# Reading a nanobody interface on a DUF2796 domain, one mutation at a time

The landmark of this site is a phenylalanine that a helix holds out to the binder. Oily leucines lie around it, but so do a lysine, a glutamine, an asparagine and an aspartate, so a binder here has to satisfy greasy and polar neighbors side by side. The target is a DUF2796 domain-containing protein from Gimesia chilikensis, and the binder is a nanobody, a single antibody domain that makes most of its contacts through three loops, CDR1, CDR2 and CDR3.

Everything said here about structure or binding was calculated by computer, and nothing was measured.

Target sequence: MGCKQEPENSASPDHNQKSEHHQHTDHDHAHLISVSDNSDIELEFLSSDKHSRLELNVLNSKTHKPFAIDAKKIQATFQTADQEIPVSLLPAPRTDDPNQMTSQFVIPFADLPQQLKLLNEFQVTFQVELNGKSVTGKLDHRNDHQHHHE

Starting nanobody: QVQLVESGGGLVQTGGSLRLSCAASGRTFRDYPMGWFRQAPGKEREFVSSINPAGFIKFYANSVKGRFTISRDNAKNTVYLQMNSLKAEDTAVYYCAARNPAAEDWDIPENYLYWGQGTQVTVSS

Modelled complex:
């Protein structure tokens, strides 16, 4: 048997008349993450449709502008109840980043481990090296059901 | 078992935009990678886009990359396809589908277990 039969459907008009004409900022699709033991930076975690990759941006925590660091990678550990899945995000320096420093780290979707691509819910921990000290940021990615006491 | 129903299709001029929705039944929806496929008259069904269960790993056919955006809202059991800068070549019936999680290839229709009935998109010049 091939594909499902395609029924003759009486189309309903829908309400997608409003064209996209307002600007989106990346923070509408991004998670801001506080970093332990360091109030000077924050992390911005997002997926980029344009570049088909995960992106982690290092930002000044007060101005939200890029904050370049000299780390050669950021280790991200995705975690569920019974798995830990490490990945390395590699530098993708911005135009304004100083030489040999970067405010952006990435991993292409194609390079992600297969088991990570199937996760529904996870926590992720980012290990960031700043001036010889390791600091961490954490994000909890859960389904959108209501948070309840228990 | 997942039931899928697409909506949002219609007639639009070249350069226009449409947003397709795919409503799924059942809470197991959030465990499935999801995809959009399309079929023009006389052509084989072709891959358009896919999205993983968590909603942040996305793939696109080269012909739509940069113009189409897939997303999902697992609380509402819904997958979306935002289609911008539409071309005549985008005219087709669009199908939402749920992929077998055990299958790695995301762009092969045979790896998809459940299919919607489709919604027509027509782009006129």
């Amino acid at each position: 048997m091939g594909c499902k039969q395609e029924p003759e459907n009486s189309a309903s008009p829908d309400h997608n008349q409003k064209s996209e004409h307002h600007q989106h900022t990346d923070h509408d699709h991004a998670h801001l993450i506080s970093v332990s033991d360091n109030s000077d930076i924050e992390l911005e975690f997002l997926s980029s449709d344009k570049h088909s990759r995960l992106e982690l941006n290092v930002l000044n925590s007060k101005t939200h502008k890029p904050f370049a660091i000299d780390a050669k990678k950021i280790q991200a550990t995705f975690q569920t109840a019974d798995q830990e899945i490490p990945v390395s995000l590699l530098p993708a320096p911005r135009t304004d980043d100083p030489n040999q420093m970067t405010s952006q780290f990435v991993i292409p979707f194609a390079d992600l481990p297969q088991q990570l691509k199937l996760l529904n819910e996870f926590q992720v921990t980012f290990q960031v090296e700043l001036n010889g000290k390791s600091v961490t940021g954490k994000l909890d990615h859960r389904n959108d059901h209501q948070h309840h006491h228990e | 078992q997942v039931q899928l129903v697409e909506s949002g299709g219609g007639l639009v001029q070249t350069g226009g935009s449409l947003r397709l929705s795919c409503a799924a039944s059942g809470r197991t929806f959030r465990d499935y990678p999801m995809g959009w496929f399309r079929q023009a008259p006389g052509k084989e069904r072709e891959f358009v886009s896919s999205i993983n269960p968590a909603g942040f790993i996305k793939f696109y056919a080269n012909s739509v990359k940069g113009r189409f955006t897939i997303s999902r809202d697992n609380a509402k059991n819904t997958v979306y396809l935002q289609m911008n800068s539409l071309k005549a070549e985008d005219t087709a019936v669009y199908y939402c589908a749920a992929r077998n999680p055990a299958a790695e290839d995301w762009d092969i229709p045979e790896n998809y277990l459940y299919w919607g009935q489709g919604t027509q998109v027509t782009v006129s010049s």

Residues are numbered sequentially along each chain, not by an antibody scheme.

The landmark is the target's F109. In the starting design, the binder's I57 and F59, both in CDR2, rested against it, and I57 also met the target's L112 and K117. Nearby in CDR2, the side chain of N52 hydrogen-bonded to the backbone of K117, F56 sat among L54, L116 and F122, and K58 formed a salt bridge with D49. CDR1 supplied P33 against L118 and D31 hydrogen-bonded to N120. From CDR3, E104 lay against Q114.

Each mutant below was built from the best design so far and compared with it.

## E104→H

The first mutation, E104→H in CDR3, was computed to be unfavorable, so the starting design remained the best design so far. Before the change, E104 lay against the target's Q114, a polar residue on a helix. Histidine replaces a negatively charged, flexible side chain with a ring that is mostly neutral. The placement of H104 was not predicted with confidence, so the contacts cannot say why the mutant fared worse.

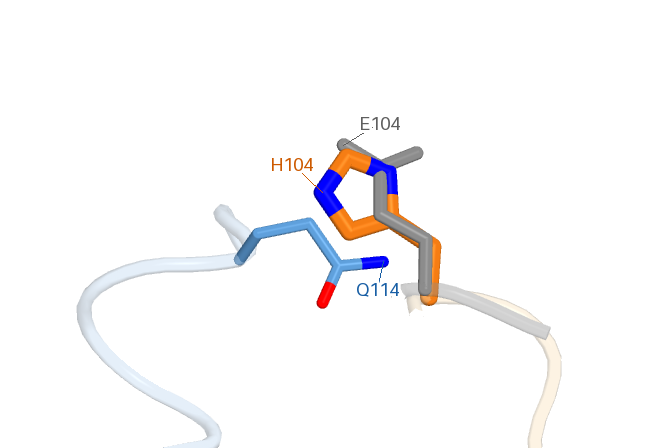
Close-up of E104→H with the target's Q114; the old side chain is gray, the new one orange and the target blue. Only one of the repeated predictions is pictured each time, with dashes for its possible hydrogen bonds; a bond that most other predictions lack is treated as absent in the text.

## R99→L

The mutation R99→L, also in CDR3, was computed to be favorable, and this mutant became the best design so far. R99 had made only slight contact with the target's L118. L99 made no lasting contact at all, and the binder settled in a somewhat different pose. The gain therefore cannot be read from a new contact at this position. One possible inference is that a charged arginine had little to offer beside an oily leucine, so losing it cost little.

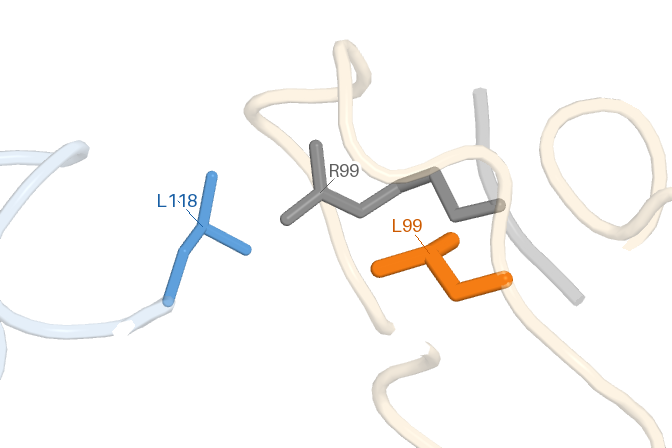
Close-up of R99→L with the target's L118.

## A54→M

In CDR2, A54→M was computed to be favorable, and the mutation was carried forward on top of R99→L. A54 had touched the target's N120 and shared a backbone-to-backbone hydrogen bond with L119. M54 gave up that bond but reached much further, lying against L119, N120, E121, F122 and H141.

The pose shifted, with costs and gains elsewhere. The binder's R30 lost a backbone hydrogen bond to N120, and Y60 lost its contacts with D49, while F59 gained contact with K117. The likely reason for the net gain is size: methionine is long, flexible and oily, and can cover far more surface than alanine's single methyl group.

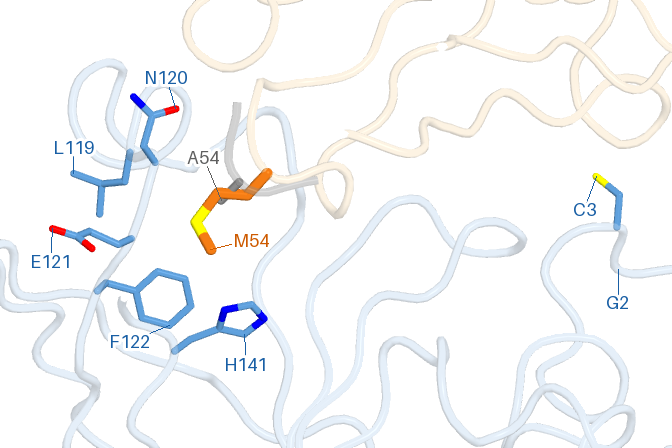
Close-up of A54→M with the target's G2, C3, L119, N120, E121, F122 and H141.

## F59→L

F59→L, in CDR2, was computed to be strongly unfavorable, and the best design so far stayed as it was. F59 had rested against the target's F109 and K117. Leucine is oily too, but it is smaller and has no aromatic ring. Although the position of L59 could not be predicted with confidence, the size of the loss suggests that greasiness alone is not enough beside F109, and that the broad, flat ring matters.

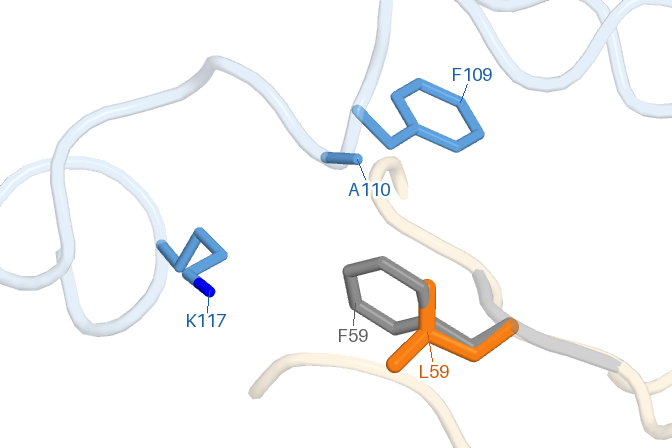
Close-up of F59→L, with the mutant laid onto the earlier design's pose and the target's F109, A110 and K117 drawn.

## G55→D

The next mutation, G55→D, fell between two contact residues of CDR2 and was computed to be unfavorable, so it was not kept. G55 had made no lasting contact with the target. D55 managed only a faint touch on H29, and the pose shifted. Glycine has no side chain and gives the backbone unusual freedom, so a plausible inference is that aspartate restricted the loop while earning almost nothing in return.

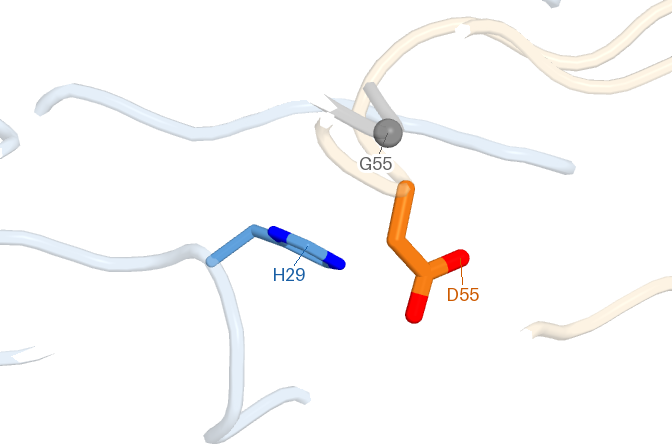
Close-up of G55→D with the target's H29.

## M54→F

Returning to position 54 in CDR2, M54→F was computed to be strongly unfavorable, and M54 stayed in the best design so far. M54 had lain against L119, N120, E121, F122 and H141. F54 kept N120, F122 and H141 and regained a backbone-to-backbone hydrogen bond with L119, but it lost its contact with E121 and its packing against L119. The pose shifted, and the neighboring P53 picked up contact with N120.

Phenylalanine is as oily as methionine, and larger. What it lacks is flexibility, so the stiff ring may have been less able to follow this mixed surface.

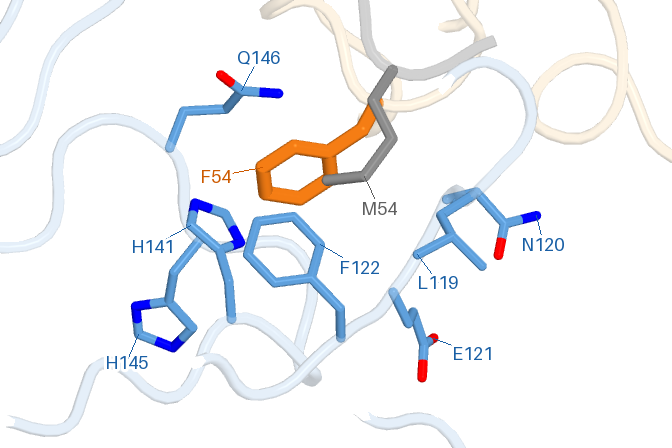
Close-up of M54→F with the target's L119, N120, E121, F122, H141, H145 and Q146.

## D31→N/A103→Y

Two mutations came together here, D31→N in CDR1 and A103→Y in CDR3. The pair was computed to be favorable, and both were carried forward in the new best design so far.

D31 had hydrogen-bonded to the target's N120, and N31 did the same. At position 103 the backbone hydrogen bond to Q114 also survived the change from alanine to tyrosine. The new contacts appeared beside it in CDR3: P101 gained a backbone hydrogen bond to Q114 and lay against L118, and E104 rested against Q114.

These gains may reflect a better-settled CDR3, but no mutant tested the two mutations separately, so neither can claim the credit. For position 31, the contacts show only that a neutral amide could keep the bond that the charged acid had made.

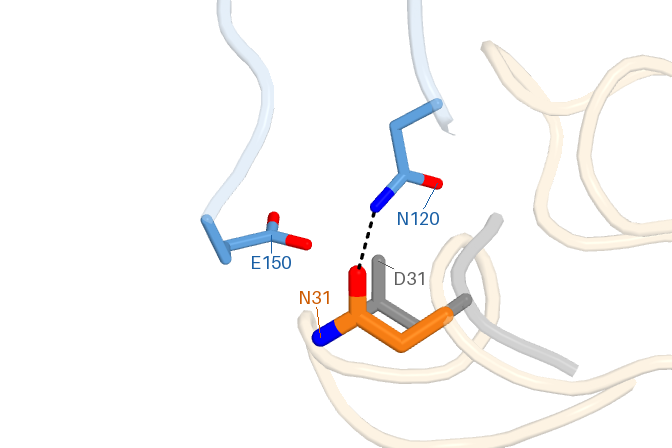
Close-up of D31→N with the target's N120 and E150.

## I57→F

At the center of CDR2, I57→F was computed to be strongly unfavorable and was dropped. I57 had sat against the target's F109, L112 and K117. Phenylalanine keeps the oily character but is bulkier and carries a flat ring. F57 had no confidently predicted placement, so its fit cannot be inspected directly. A reasonable inference is that the space filled by isoleucine does not readily accept a larger aromatic group.

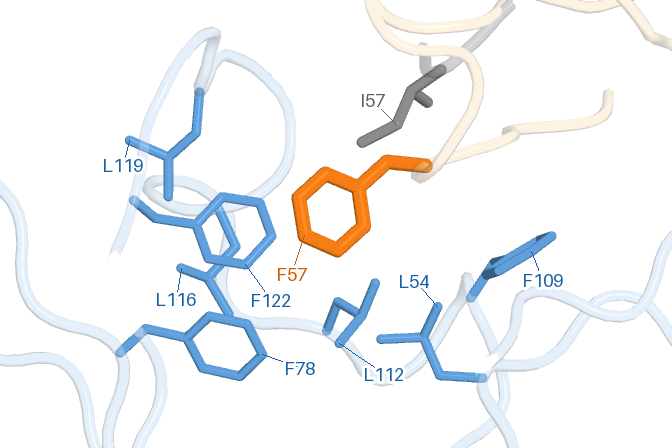
Close-up of I57→F with the target's L54, F78, F109, L112, L116, L119 and F122.

## R30→T/N52→K

This double mutant joined R30→T in CDR1 to N52→K in CDR2. It was computed to be strongly unfavorable, and neither mutation was kept. R30 had made only slight contact with N120 and H148, whereas the side chain of N52 hydrogen-bonded to the backbone of K117. Neither new residue was placed with confidence.

Lysine at 52 would bring a second positive charge close to the target's K117, which may have contributed to the loss. Since the mutations were made together, this mutant alone cannot divide the blame.

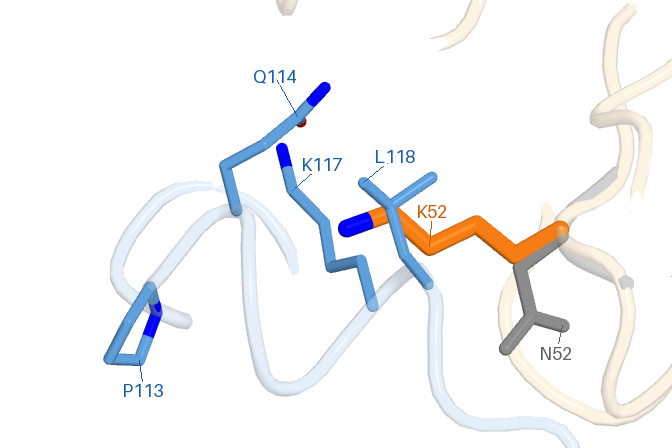
Close-up of N52→K, with the mutant laid onto the earlier design's pose and the target's P113, Q114, K117 and L118 drawn.

## R30→K

On its own in CDR1, R30→K was computed to be neutral, neither favorable nor unfavorable to any clear degree, and R30 was retained. The arginine had only grazed N120 and H148. K30 kept a light touch on N120 alone, and the pose shifted. Both side chains are long and positively charged, and neither was firmly engaged, which fits the lack of a clear effect.

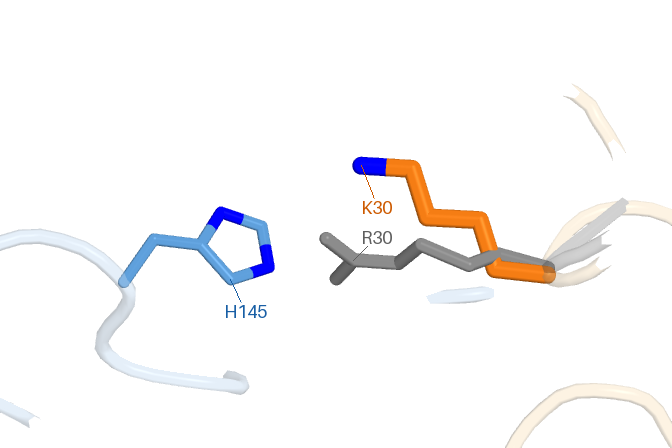
Close-up of R30→K, with the old binder laid onto the new pose and the target's H145 drawn.

## I57→V/F59→R

Two neighboring CDR2 positions changed together in I57→V/F59→R, and the pair was computed to be strongly unfavorable. The best design so far kept I57 and F59. V57 still met F109 and K117 but lost L112, as might be expected of a slightly shorter side chain. R59 made no lasting contact where F59 had rested against F109 and K117.

Other residues gained something: N52 lay against K117, F56 met L116, and Y60 hydrogen-bonded to D49. These did not make up for the loss. Arginine brings a positive charge toward K117 and has no aromatic ring for F109, so F59→R probably did harm, in keeping with the F59→L result. The share due to I57→V remains unknown.

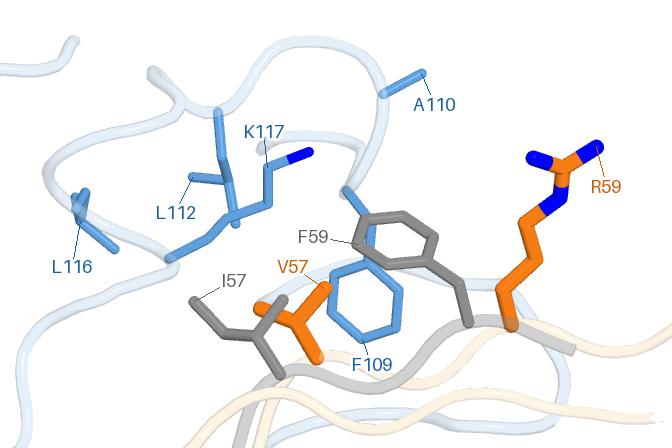
Close-up of I57→V/F59→R with the target's F109, A110, L112, L116 and K117.

## T28→R

In CDR1, T28→R was computed to be neutral, and T28 stayed. The threonine had only brushed the target's E150. Arginine might have been expected to attract that negatively charged residue, but R28 made no lasting contact, and the pose shifted. Opposite charges help only when they come close enough, and here they were not predicted to.

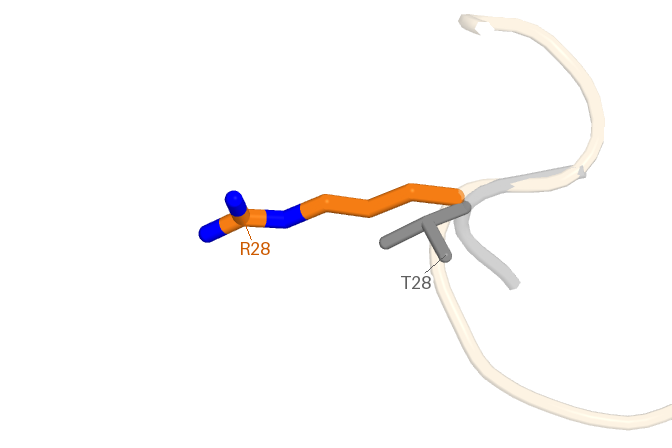
Close-up of T28→R, with the old binder laid onto the new pose and no target residue close enough to be drawn.

## R27→Y/W106→D

The pair R27→Y in CDR1 and W106→D in CDR3 was computed to be strongly unfavorable, and both original residues stayed. R27 had lain against the target's E150. W106 had done two jobs, hydrogen-bonding to Q114 and covering part of K117.

Neither Y27 nor D106 was placed with confidence. Aspartate could in principle attract K117, but it is far smaller than tryptophan and offers no aromatic surface, which may explain part of the loss. The mutant cannot show how much came from each position.

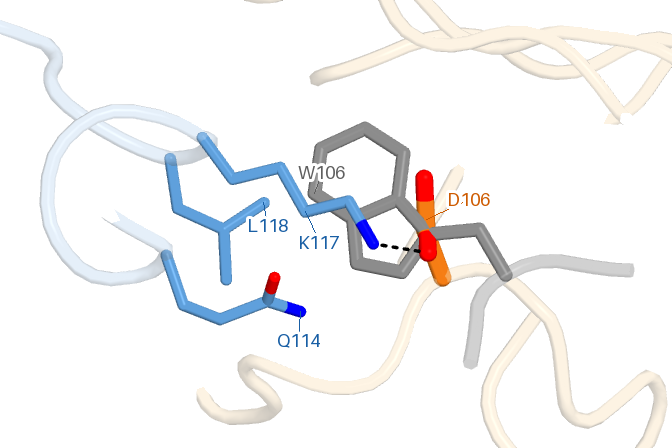
Close-up of W106→D with the target's Q114, K117 and L118.

## N52→L

N52→L tested CDR2 position 52 alone. It was computed to be strongly unfavorable, and N52 remained. The asparagine side chain had hydrogen-bonded to the backbone of K117. Leucine is similar in size, but its side chain cannot form hydrogen bonds. L52 was not confidently placed, yet the loss of that bond is a likely reason for the result.

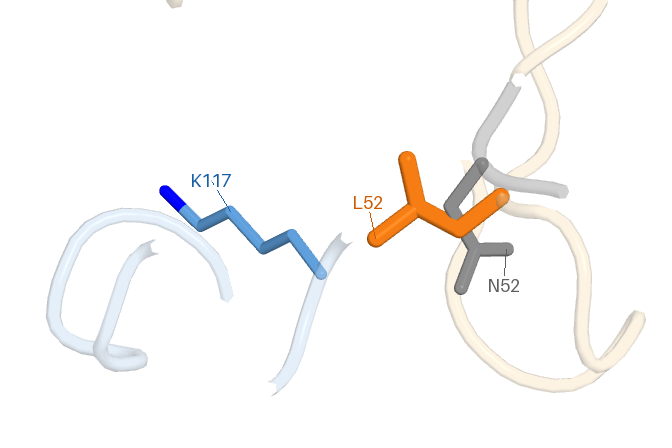
Close-up of N52→L with the target's K117.

## M54→V

A further mutation at position 54, M54→V, was computed to be strongly unfavorable, so methionine was kept. V54 held on to N120 and F122 but lost L119, E121 and H141, and the pose shifted. Valine is oily but short and branched close to the backbone, so it probably could not reach across the surface that methionine had covered.

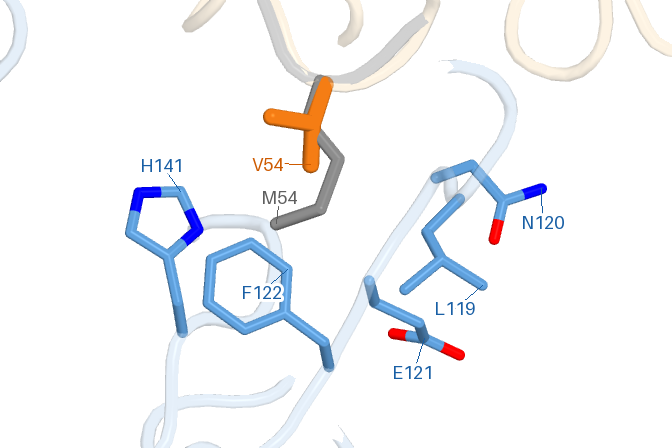
Close-up of M54→V, with the old binder laid onto the new pose and the target's L119, N120, E121, F122 and H141 drawn.

## The final design

The overall best was the D31→N/A103→Y mutant, which also carried R99→L and A54→M. Compared with the starting design, it was computed to be strongly favorable, and its interface was predicted with confidence.

Final nanobody: QVQLVESGGGLVQTGGSLRLSCAASGRTFRNYPMGWFRQAPGKEREFVSSINPMGFIKFYANSVKGRFTISRDNAKNTVYLQMNSLKAEDTAVYYCAALNPAYEDWDIPENYLYWGQGTQVTVSS

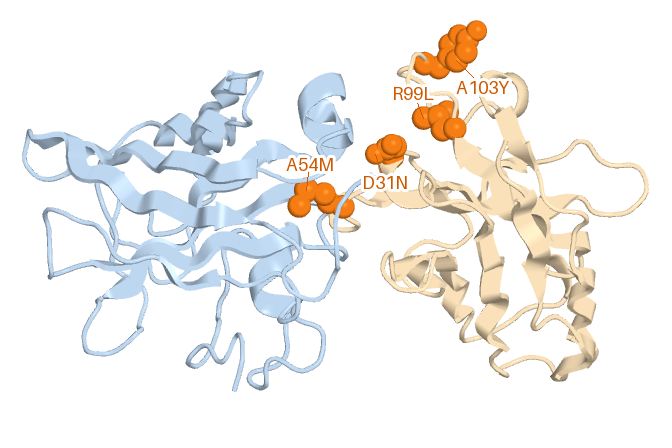
The whole final complex, with the target in pale blue, the binder in pale orange and the side chains that differ from the start shown as orange spheres.

## What this target wants from a binder

The predictions favor a binder that leads with CDR2. At position 59, facing F109 and K117, they favor a phenylalanine: leucine alone did badly, and so did arginine when paired with I57→V. At position 57, against F109, L112 and K117, they favor isoleucine over the bulkier phenylalanine, while valine was never tested by itself. Position 54 favors a long, flexible, oily side chain. Methionine did better there than the small alanine, the stiff phenylalanine or the short valine.

Oiliness is not the answer everywhere. Position 52 favors asparagine, whose side chain can bond to the backbone of K117. Leucine failed there alone, and lysine was part of a failed pair. Position 55 favors glycine over aspartate, a reminder that a residue without lasting contacts can still matter.

In CDR3, keeping E104 near Q114 is favored over histidine, and leucine is favored over arginine at 99, though the contacts explain neither preference. W106 looks valuable against Q114 and K117, but it was only replaced together with R27. N31 and Y103 are favored as a pair, with their separate contributions unknown. The salt bridge from K58 to D49, and the contacts of P33, P53 and F56 with the oily part of the site, appear in the final design but were never tested by mutation.

At the edge of CDR1, changes at 28 and 30 that made only light contact had little predicted effect. The predictions therefore favor protecting the CDR2 core first, avoiding added positive charge near K117, and not counting on a charged residue at the rim unless it is predicted to reach its partner.